A nanobody against a Xanthomonas CdiI domain protein

A helical tyrosine offers its broad aromatic ring at one side of this site on a CdiI immunity protein domain-containing protein from Xanthomonas. Nearby lie glycines and serines, several acidic side chains and a leucine-bearing loop.

The target sequence is METMITVKQAYVAMFEYWAGVYKRTGSGEIGSALSELSLLEDGSSADPAAIEDWLEIVEKVVRGDGDANMKFID

The starting nanobody is QVQLVESGGGLVQPGGSLRLSCAASGITSSVYSMGWYRQAPGKQRELVARSFDEDVIRYADSVKGRFTISRDNDKSTVYLQMNSLKPEDTAVYYCNIREFTLSGPRARNSWGQGTQVTVSS

Every structure and binding verdict here is a computed prediction, not a measurement. Numbering runs sequentially along each chain, with no antibody scheme, and all swaps are in the binder. At the outset, the binder's CDR2 covers the target from Y22 to E36, CDR1 reaches target S35, and CDR3 stretches across the helices to the loop around target L39. Each candidate is built on the best design so far, the current lead, and compared with it.

Predicted affinity decreases following L102P+N109S. Binder L102 in CDR3 rests against target A19, Y22 and K23, while N109 only grazes target L40. The candidate has no reliable pose, but proline would shorten the side chain's reach and constrain the loop, making it the likelier culprit.

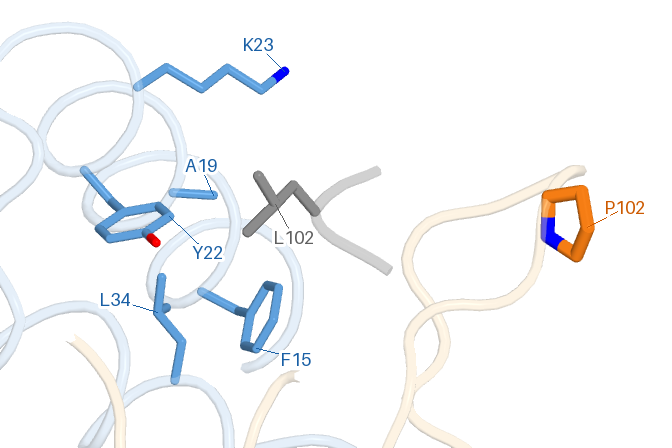
L102P overlaid on the earlier pose near target A19, Y22 and K23, with the old side chain gray, the new one orange and target residues blue. These views use one predicted model apiece and draw its polar contacts as dashes; a bond that most other predictions lack is treated as absent in the text.

With F52L+T101N+P105M+A107T, the binder is expected to bind much less tightly. In the lead, F52 lies across target Y22, G28, G31 and S32, and T101 skims target F15. Binder P105 nestles against target V12, F15 and L39, and both it and A107 hydrogen-bond to L39, backbone to backbone. No dependable pose emerges; losing the flat ring or the proline's rigidity could each be responsible.

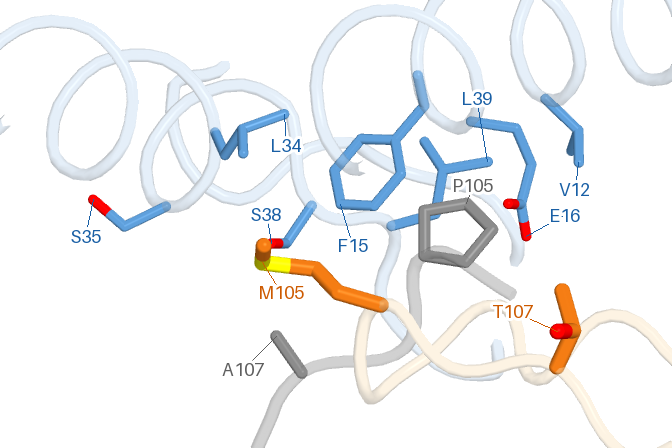
P105M+A107T beside target V12, F15, S38 and L39.

When you put S33I+R98S into the binder, predicted affinity falls. The swaps remove the CDR1 hydroxyl that bonds to target S35 and the CDR3 arginine that lies against target A46 and bonds to its backbone. The new arrangement is uncertain, though serine may be too short to cover A46.

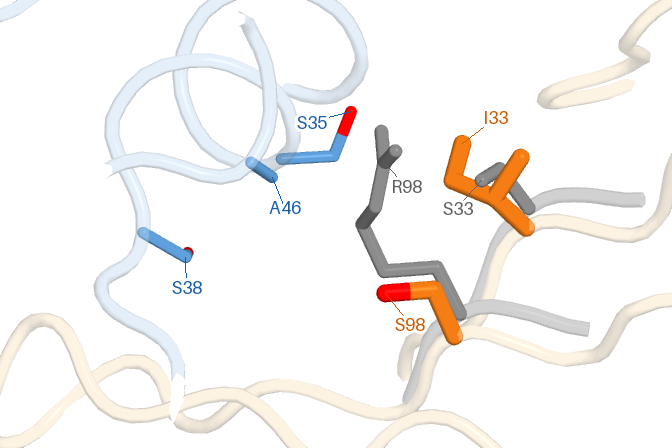
S33I+R98S near target S35, S38 and A46.

Variant S33R+F52A+R98Y+P105D is modelled as a severely compromised binder. It crowds bulky side chains into positions facing target S35 and A46, strips the ring from beside target Y22, and brings a carboxylate to the greasy patch around target F15. Any of these could hurt, and no trustworthy pose separates them.

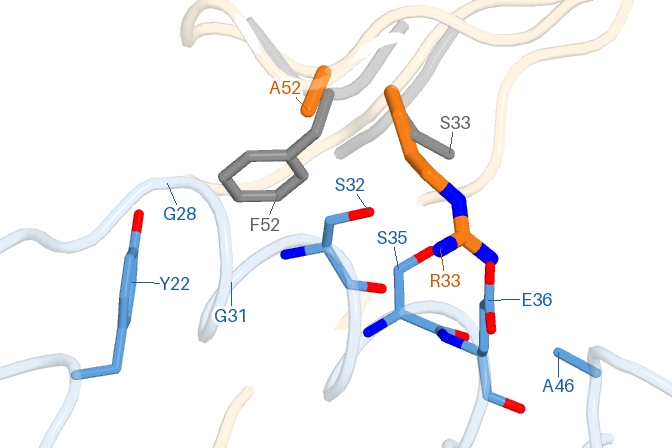
S33R+F52A overlaid on the earlier pose near target Y22, G31, S32 and S35.

Compared with the current lead, F52H+A107I produces far looser predicted binding. Glycines have no side chain, so target G28 and G31 leave a flat surface that suits the binder's phenylalanine. Histidine is smaller and more polar, and isoleucine may crowd target S38 where A107 fits. Both explanations are inferences, since the complex is not convincingly placed.

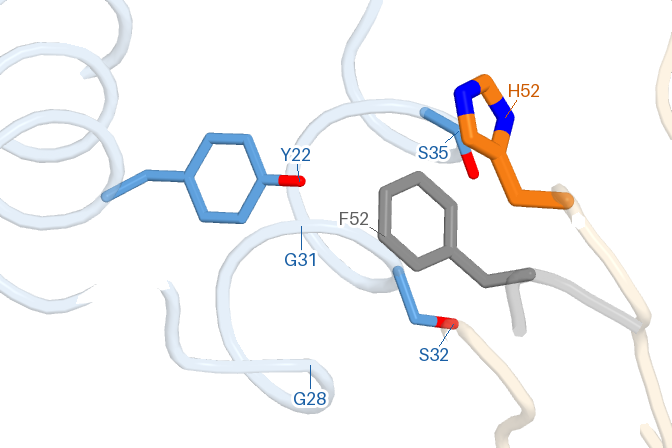
F52H near target Y22, G28, G31 and S32.

Computed affinity drops sharply following F52Y+R58Y. The ring at binder position 52 survives but acquires a hydroxyl that may find no room, while the R58 salt bridges to target E36 and D47 become impossible. With no credible pose, the blame stays shared.

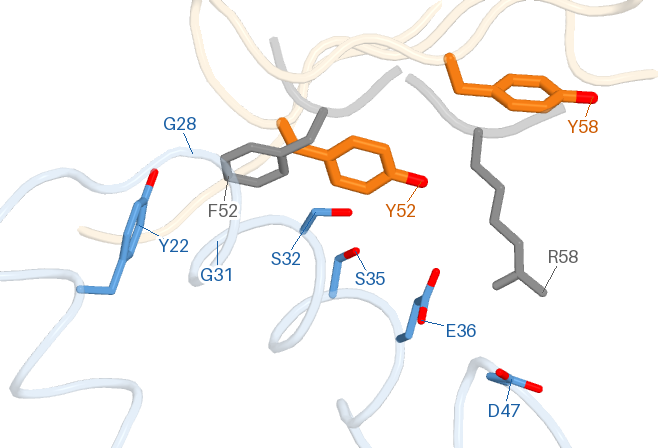
F52Y+R58Y near target Y22, G31, E36 and D47.

With S33E+R98D, the binder is expected to bind less tightly. The residues contacting target S35 and A46 both turn acidic, close to the target's own E36 and D47. Charge repulsion is a reasonable guess, although the model settles on no clear pose.

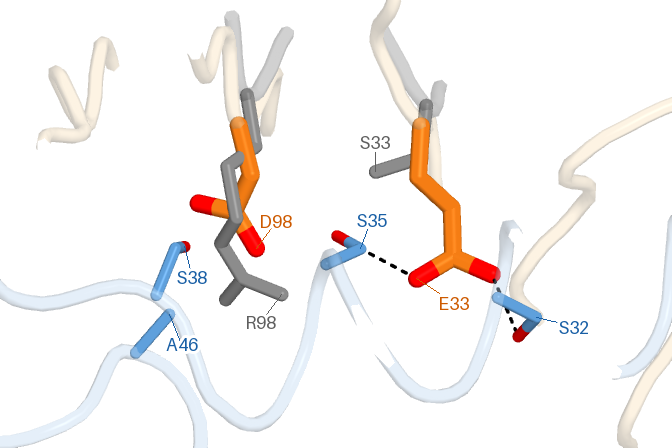
S33E+R98D near target S35, S38 and A46.

When you put V56T+S103D into the binder, predicted affinity rises. Threonine sits against target G28 and E29 as valine did, with a similar shape and a hydroxyl that may suit this polar edge. D103, like the serine, only brushes target E16. Meanwhile binder F100 loses touch with target S38, and binder G104 loses its backbone hydrogen bond to E16. The contacts do not explain the gain, but this becomes the current lead.

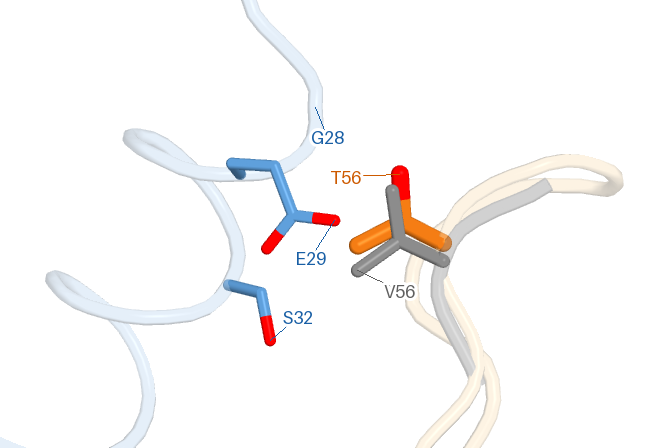
V56T beside target G28, E29 and S32.

Variant S33V+R58K+R98I+N109E behaves as an improved binder in the prediction. V33 presses on target S35, which the lead's serine now scarcely reaches. I98 still covers target A46, giving up the arginine's hydrogen bond and its contact with S35. K58 keeps the salt bridge to target E36 but not D47, E109 stays marginal at target L40, and binder R50 gains a hydrogen bond to S35. Compact nonpolar side chains may fit this stretch better, though no swap is tested alone. All four are carried forward.

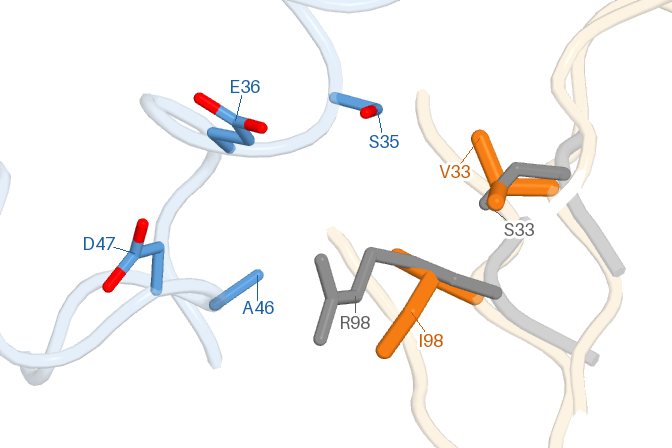
S33V+R98I near target S35, E36, A46 and D47.

Against this new lead, R50K+R108D produces much looser computed binding. R50 in CDR2 hydrogen-bonds to target S32 and S35 and pairs with E36, whereas R108 in CDR3 hardly meets target L40. Lysine keeps the charge with fewer bonding options, and aspartate reverses a charge near target E41. The pose is too uncertain to say which matters.

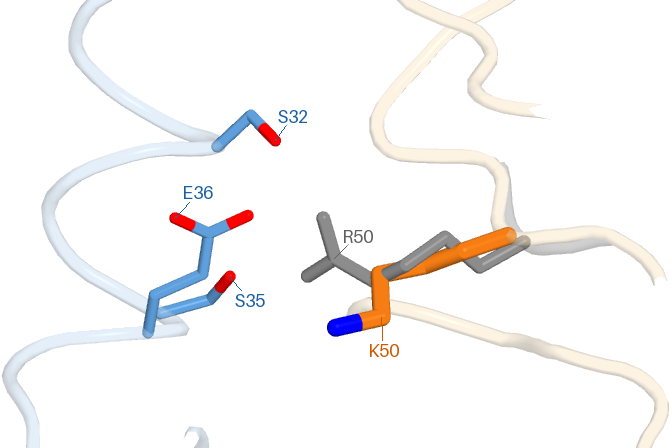
R50K overlaid on the earlier pose near target S32, S35 and E36.

Predicted affinity decreases steeply following R50Y+F100D+G104Y+P105H. Binder position 50 can no longer form a salt bridge with target E36, and an acid replaces the ring lying on target L34 and S35. The CDR3 glycine and proline beside target F15 also give way to bulky rings, which could distort the turn. The model finds no convincing placement.

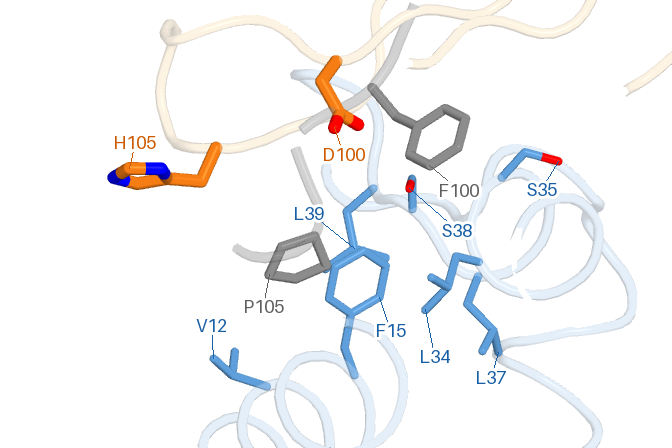
F100D+P105H overlaid on the earlier pose near target F15, L34, S35 and L39.

With R50M+F52S, the binder is expected to bind far less tightly. Methionine is long but uncharged, so it cannot pair with target E36, and serine cannot cover the surface around target G28 and G31. No reliable pose results, plausibly because CDR2 loses its electrostatic and aromatic holds together.

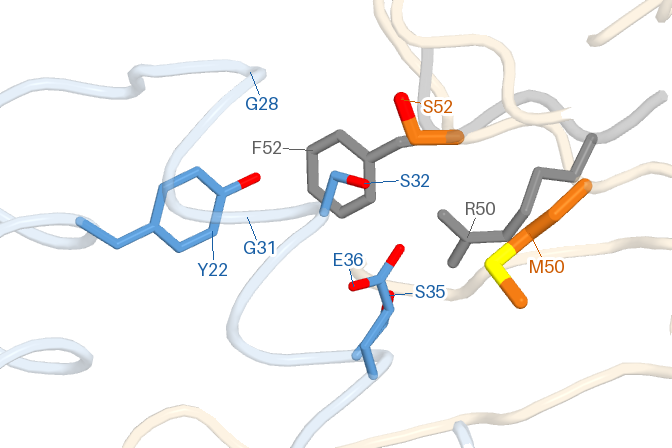
R50M+F52S near target Y22, G28, G31 and E36.

When you put V31Y+R50K into the binder, modelled affinity rises. In CDR1, Y31 now leans on target Y22, which valine only just reached. K50 retains the E36 salt bridge while dropping the hydrogen bonds to target S32 and S35. So lysine can serve here: its earlier failure may reflect R108D, or the new aromatic contact may outweigh a cost of R50K. This pair joins the current lead.

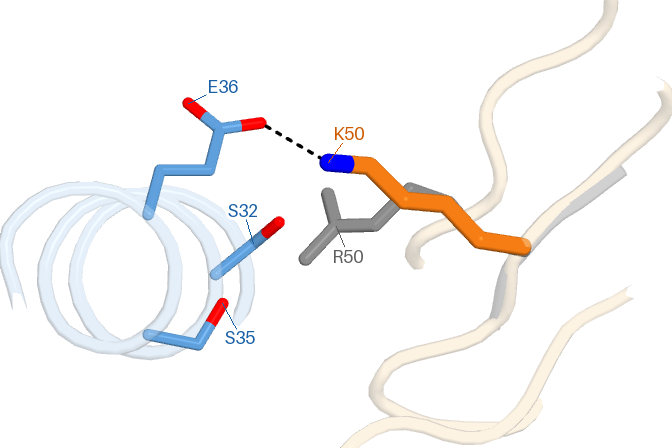
R50K beside target S32, S35 and E36.

Variant D53E+L102E+D103E+R106K is predicted to be a badly compromised binder. Three swaps conserve charge at the fringe, near target G28, E16 and S38. L102E stands out because it puts a carboxylate where leucine covers target A19, Y22 and K23. That is the natural suspect despite the nearby lysine, but there is no dependable pose to confirm it.

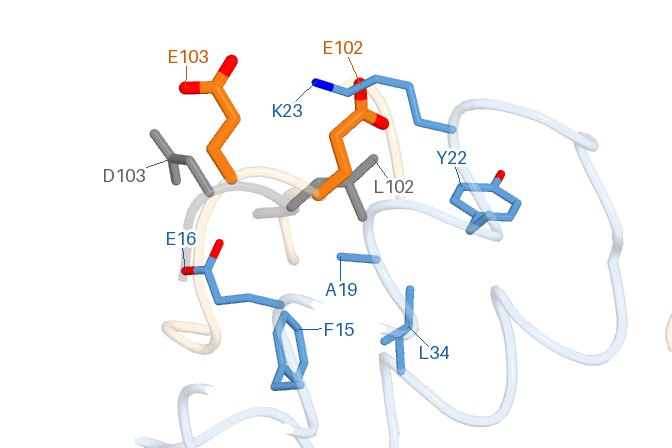
L102E+D103E near target E16, A19, Y22 and K23.

Compared with the current lead, D103S+R108Y produces about equivalent predicted binding. Binder position 103 remains a glancing neighbor of target E16, and Y108 settles against target E41 where arginine merely skimmed L40. The new contact brings no net benefit, and the lead is unchanged. Position 108 apparently need not be positive.

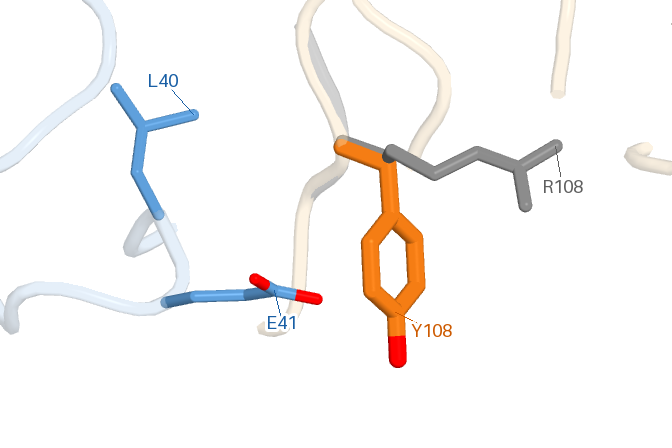
R108Y beside target L40 and E41.

Computed affinity falls a long way following L102K+P105E. In the lead, P105 tucks against target Y11, V12, F15 and L39, a poor environment for glutamate. Lysine at binder position 102 would bring like charge toward target K23. The pose is unresolved, but both swaps put charge into hydrophobic contacts.

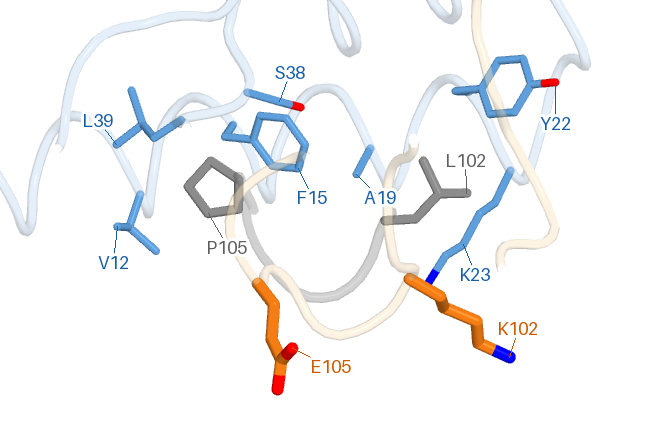
L102K+P105E overlaid on the earlier pose near target V12, F15, Y22 and K23.

With V33N+T56R, the binder is expected to bind much less tightly. Yet N33 hydrogen-bonds to target S35, which valine only grazes in this lead, and R56 adds target S32 to its contacts with G28 and E29. What disappears is the contact between binder F52 and target Y22. The longer arginine may nudge CDR2 aside, or asparagine may pay too much to shed its water.

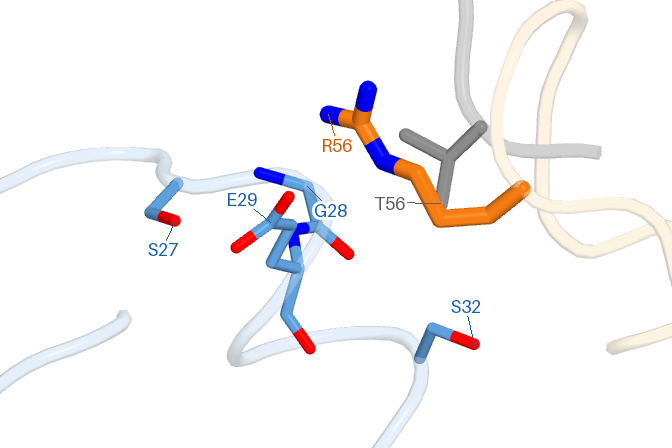
T56R near target G28, E29 and S32.

When you put Y31H+F52S into the binder, predicted affinity falls heavily. H31 scarcely reaches target Y22. S52 bonds to the backbone of target G28 and touches S32, but abandons Y22 and G31. Binder V33 moves back against target S35, yet these small gains do not appear to replace the aromatic cover around Y22.

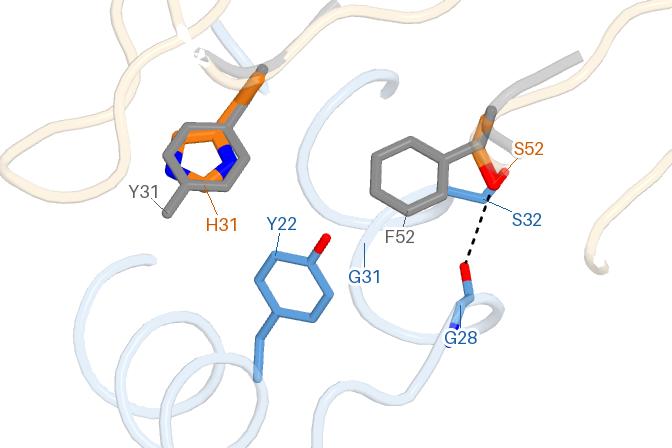
Y31H+F52S near target Y22, G28, G31 and S32.

The best design overall is the lead reached with V31Y+R50K, which also carries S33V, V56T, R58K, R98I, S103D and N109E. It is predicted to bind far better than the starting nanobody, with moderate confidence in its modelled interface.

Its sequence is QVQLVESGGGLVQPGGSLRLSCAASGITSSYYVMGWYRQAPGKQRELVAKSFDEDTIKYADSVKGRFTISRDNDKSTVYLQMNSLKPEDTAVYYCNIIEFTLDGPRARESWGQGTQVTVSS

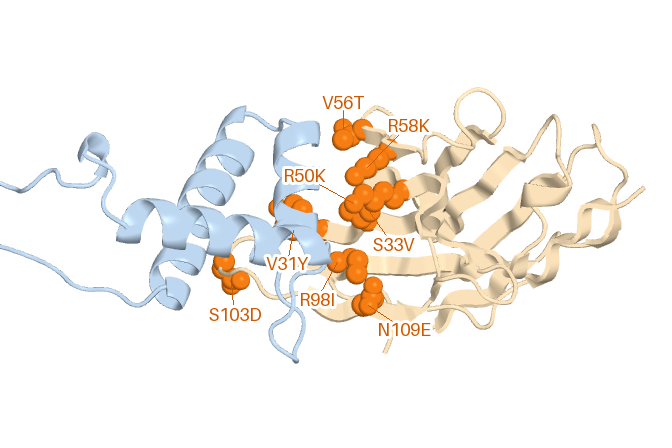
The final complex, with the target pale blue, the binder pale orange and side chains that differ from the start as orange spheres.

For this target, the predictions favor surrounding its Y22 with hydrophobic surface: tyrosine at binder position 31, leucine at 102, and phenylalanine at 52, which also lies over the target's glycines. They favor a positive side chain at binder position 50 to meet target E36, compact valine at 33 and threonine at 56, and nonpolar I98 and F100 against target A46 and L34. At the CDR3 tip, they favor P105 in the target's hydrophobic patch and a small A107, both pairing with the backbone of target L39. Binder positions 103 and 108 appear to allow some variation.

The changes to avoid are replacing F52 or P105, charging the binder's hydrophobic contacts, adding acids near target E36 and D47, and trading nonpolar cover for a hydrogen bond. Because every candidate combines swaps, these preferences remain inferences from the pattern as a whole.